Designing a minibinder against a Novosphingobium LprI-like protein

The target was a Novosphingobium protein containing a lysozyme inhibitor LprI-like N-terminal domain, and the sequence used may cover only one domain. The site lay on its helices, where charged side chains mixed with small and hydrophobic ones.

Target sequence: MERADKTETEPRRCLDGASNGSTAGQVGCEVAARDAYDKRMGAAYRALLHALPNDAAGKLREAQRAWLRFRDAHIQASNALFATRQGTMYVPMQAADHTAIVRQRAIELEAQLRIFRIDE

Starting binder, 93 residues: SLREAYEEAAAELEEAVEEGDYEKARKAFRDFMKKYLEAAGVDTEELMKMSDEEFLEWLDKNLSKYPAVGGVGESDVAYLMDLLSLAIELARQ

All structures and binding outcomes here were computed, and none was measured. Each design edited the parent, the best binder up to that point.

The first design, G73E with D76G, was predicted to impair binding severely. The binder's G73, in a loop, had only grazed target D38, while D76 on helix 5 had formed a salt bridge with target R71. Losing that bridge or bringing a carboxylate near target D38 could have hurt, but the design could not be placed reliably on the target. The parent stayed.

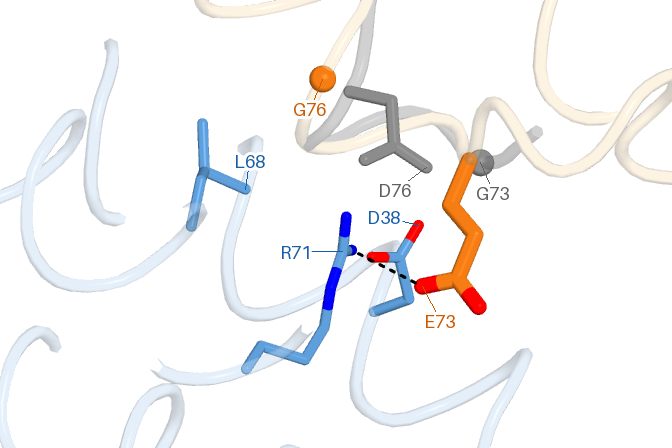
G73E and D76G near target D38, L68 and R71, with old side chains gray, new ones orange and target residues blue. Only one of the repeated predictions is pictured each time, with dashes for its possible hydrogen bonds; the text follows the consensus of the predictions, so the two can differ.

Carrying P67Y and D82Q, the binder was predicted to interact far more weakly than the parent. Its loop residue P67 had scarcely met target K39, whereas D82 on helix 5 had rested against target Y45, L49 and R61, hydrogen bonding to the tyrosine and pairing with the arginine. Glutamine removed that charge and tyrosine may have loosened the loop, but without a trustworthy pose the cause remained open.

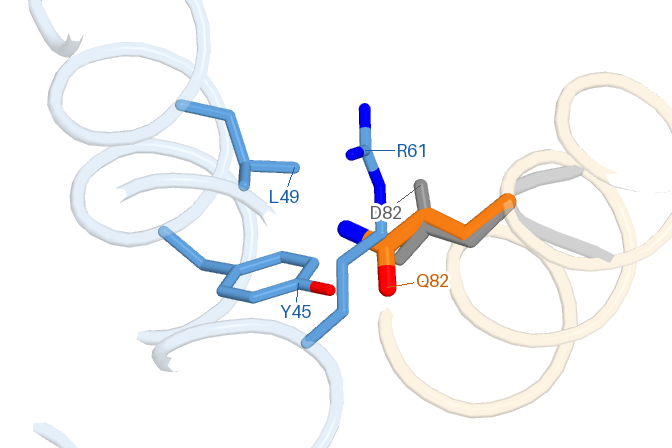
D82Q laid onto the parent's pose, near target Y45, L49 and R61.

E74Y, on helix 5, was modelled as a much better binder. The glutamate's salt bridge to target R46 went, but the backbone hydrogen bond to target D38 stayed, and the ring lay across target K39, G42 and A43. Glycine and alanine leave a helix surface shallow, which plausibly suited a flat ring. The binder's S64 and A78 also settled against target K39 and G42, respectively, and its A68 gained a backbone hydrogen bond to target D35. This became the parent.

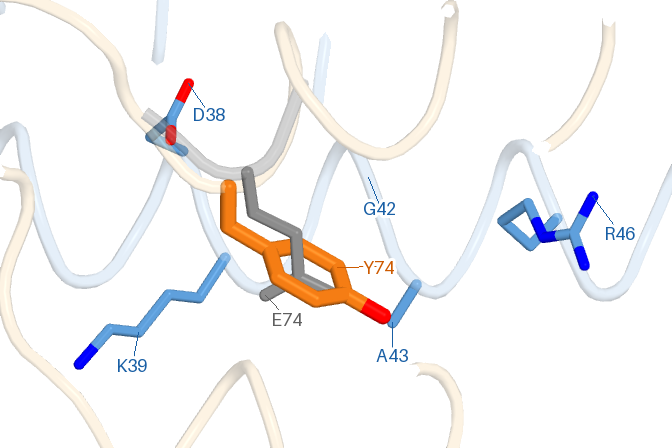
E74Y beside target D38, K39, G42, A43 and R46.

Under A78S, predicted binding was worse. The alanine on helix 5 had touched target G42 and R46; serine kept only the arginine contact, and binder Y74 lost target A43. A hydroxyl may have been awkward to bury where the helices came so close.

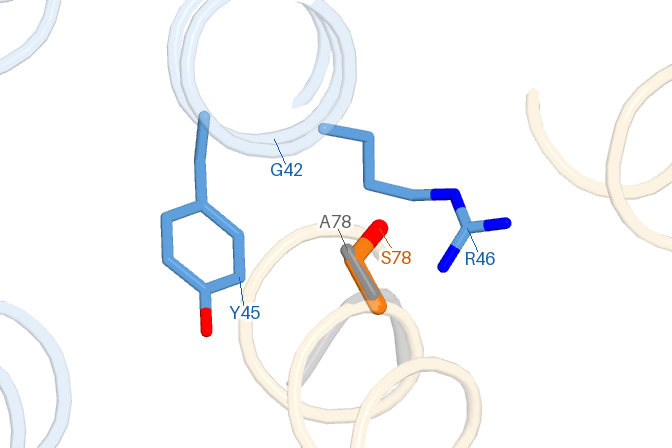
A78S near target G42, Y45 and R46.

Much weaker binding was computed for S64Y with A78W. On helix 4, the new tyrosine still touched target K39 but lacked serine's backbone hydrogen bond to it. Tryptophan, like alanine, contacted target G42 and R46. Although binder Y74 gained packing against target D38 and binder D82 a bridge to target R46, the loop lost its backbone bonds to target K39 and D35, and Y74 left target G42. Added bulk at either position may have shifted the binder.

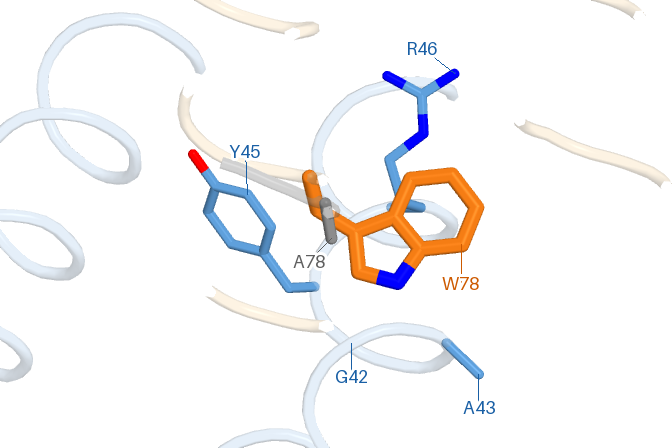
A78W near target G42, A43, Y45 and R46.

Y79A with S85R, both on helix 5, was predicted to weaken binding greatly. The tyrosine had lain against target R65 and L68, whereas alanine hardly reached the leucine. The new arginine put a positive charge near target R46, which serine had only brushed. Binder Y74, A78 and M81 also lost contacts. Lost packing and repulsion were both plausible causes.

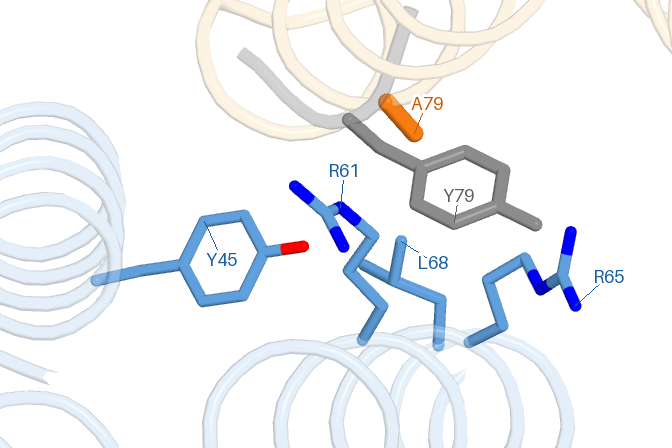
Y79A among target Y45, R61, R65 and L68.

With Y74W, the binder's modelled interaction was far weaker than the parent's. The backbone bond to target D38 survived, but the indole lay on target G42 and R46, giving up K39 and A43. Binder A78, M81 and D82 lost packing too, suggesting that the larger ring disturbed the seating of helix 5.

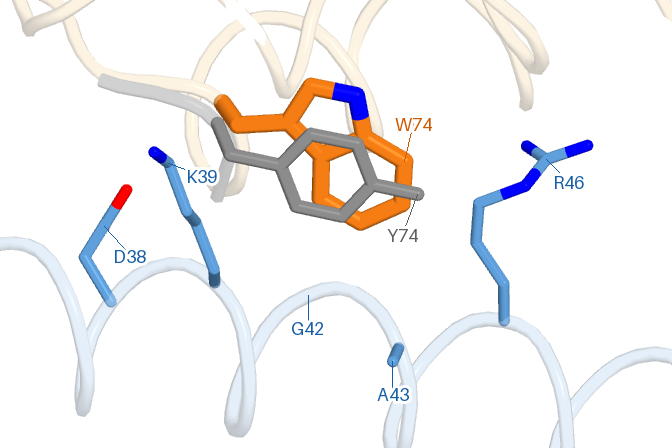
Y74W beside target D38, K39, G42, A43 and R46.

A68S with S75A was predicted to give a better binder. In the loop, the new serine hydrogen bonded to target D35, replacing alanine's backbone bond. On helix 5, A75 gave up serine's side-chain bond to target D38 but kept the backbone bond and the contact with target M41. This comparison alone could not apportion the gain, and both edits were carried forward.

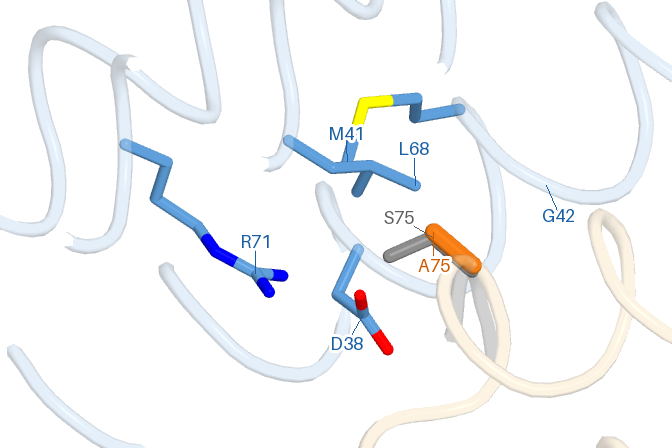
S75A near target D38, M41, G42, L68 and R71.

Under A78M, computed binding was far worse. Methionine retained alanine's contact with target G42 but not R46, while binder M81 and D82 lost their packing against target R46 and Y45, respectively. Since this side chain was nonpolar, size was the likely difficulty.

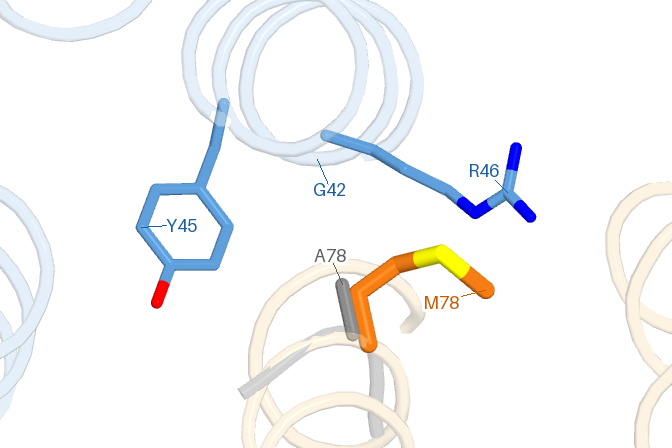
A78M near target G42, Y45 and R46.

Much weaker binding was computed for E7R with A78L. On helix 1, E7 had bridged to target R65 while lying near the like charge of target D72; arginine found no lasting partner. Leucine still touched target G42 and R46, but binder S64 lost its backbone bond to target K39 and binder M81 left target R46. A new backbone bond from binder S68 to target D35 apparently did not compensate. Crowding, the lost bridge or both could have been responsible.

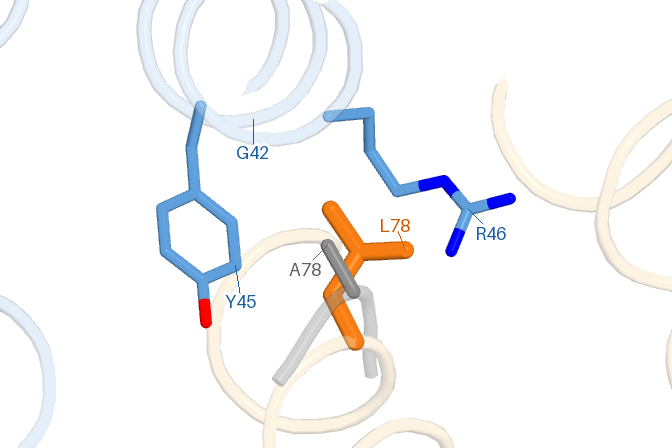
A78L near target G42, Y45 and R46.

D82G with S85E was predicted to improve binding. Glycine surrendered aspartate's side-chain contacts with target Y45, L49 and R61, making a backbone hydrogen bond to that arginine instead. Binder S85 had by now been hydrogen bonding to target R46; glutamate formed a salt bridge there and reached target H50 with a hydrogen bond. A longer, acidic side chain plausibly suited this basic patch, though neither edit was tested alone. The pair entered the parent.

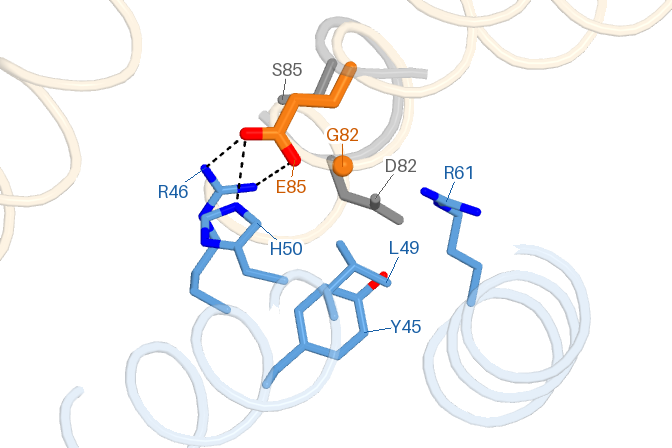
D82G and S85E with target Y45, R46, L49, H50 and R61.

Carrying Y79F and L86V on helix 5, the binder roughly matched the parent in predicted binding. Phenylalanine preserved the contacts with target R65 and L68, suggesting that the hydroxyl was dispensable. Valine touched target R61 as leucine had, though binder G82 lost its backbone bond there. Neither edit was kept.

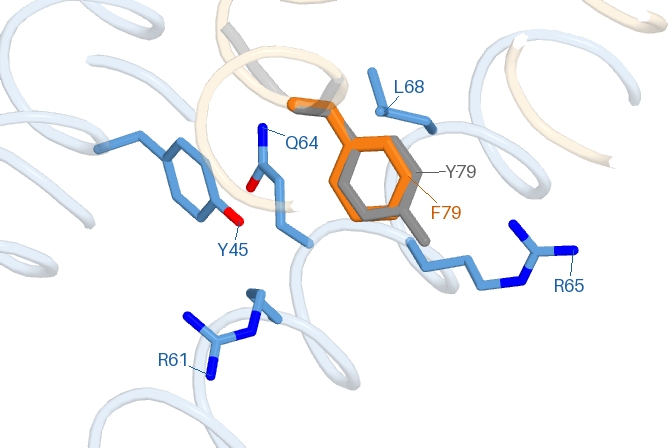
Y79F among target Y45, R61, Q64, R65 and L68.

E14D with E85K was modelled as a far poorer binder. E14 on helix 1 had paired with target R65, and binder E85 had engaged target R46 and H50. Aspartate shortened the first side chain and lysine reversed the charge of the second. Repulsion from target R46 was a reasonable suspicion, but no dependable pose emerged to check it.

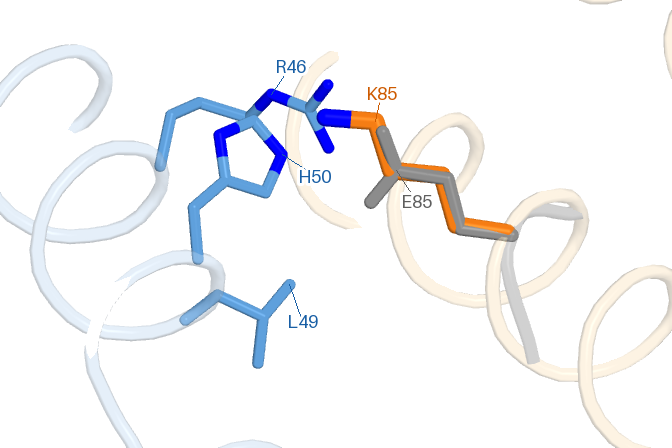
E85K laid onto the parent's pose, near target R46, L49 and H50.

Under R3K and S64M, modelled binding was essentially unaffected, and the parent stayed. On helix 1, lysine reproduced arginine's bridge to target D72 and its proximity to the like charge of target R71. Methionine kept serine's packing and backbone bond with target K39, contacts that need no hydroxyl.

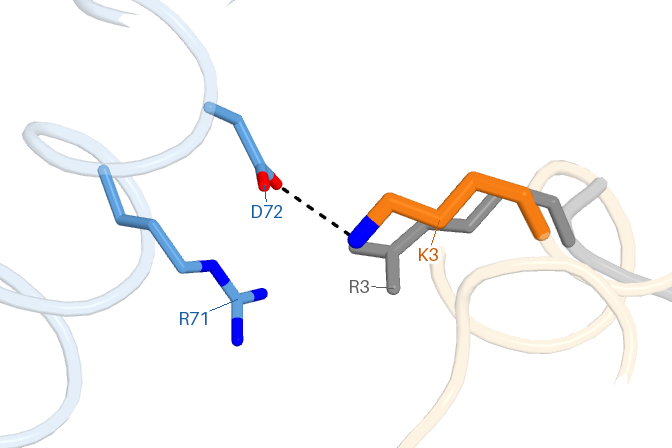
R3K near target R71 and D72.

For D76E with E85S, computed binding was weaker. Binder E76 kept the bridge to target R71 but now lay near target D72 as well as D38, both acidic. Serine lost the bonds to target R46 and H50, only skimming the arginine. Either change could have outweighed the packing that binder Y74 gained against target D38.

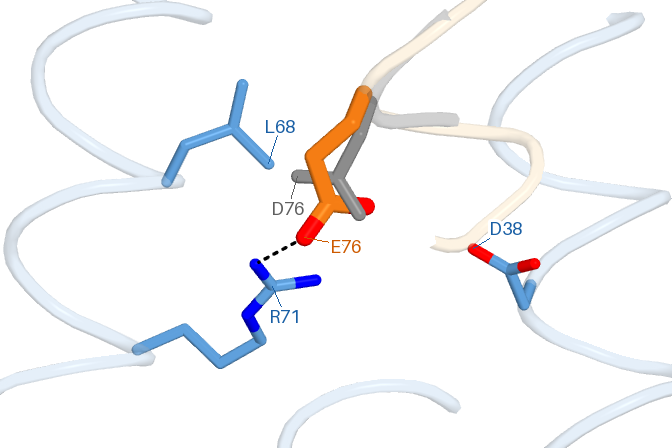
D76E near target D38, L68 and R71.

A75S was predicted to make little difference to binding and was not kept. It restored the side-chain hydrogen bond to target D38, retaining the backbone bond and the contact with target M41. This reversal hinted that A68S had supplied the earlier gain, although the parent had since changed.

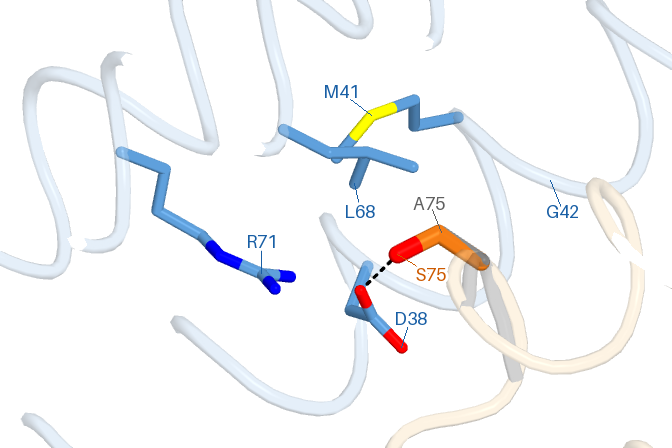
A75S near target D38, M41, G42, L68 and R71.

The best design thus carried A68S, E74Y, S75A, D82G and S85E. Its interface was modelled with confidence, and it was predicted to bind far better than the starting binder.

Final binder: SLREAYEEAAAELEEAVEEGDYEKARKAFRDFMKKYLEAAGVDTEELMKMSDEEFLEWLDKNLSKYPSVGGVGYADVAYLMGLLELAIELARQ

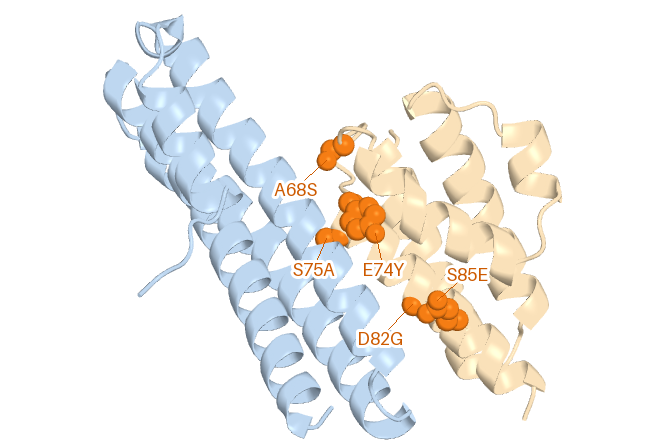
The final complex, with the target pale blue, the binder pale orange and side chains that differ from the start as orange spheres.

The predictions favored a binder with helix 5 seated closely on the target. The clearest preferences were tyrosine at binder position 74, over target K39 and G42, and alanine at 78, against target G42 and R46. Paired edits also supported an aromatic ring at 79 for target R65 and L68, serine at 68 for target D35, and glycine at 82 together with glutamate at 85 for target R46 and H50. Alanine or serine served at 75. Around this core, the favored designs kept acids at 7 and 14 facing target R65, aspartate at 76 facing target R71, and a positive charge at 3 facing target D72. The predictions argued against tryptophan or glutamate at 74, against larger or polar residues at 78 and, less directly, against a positive charge at 85.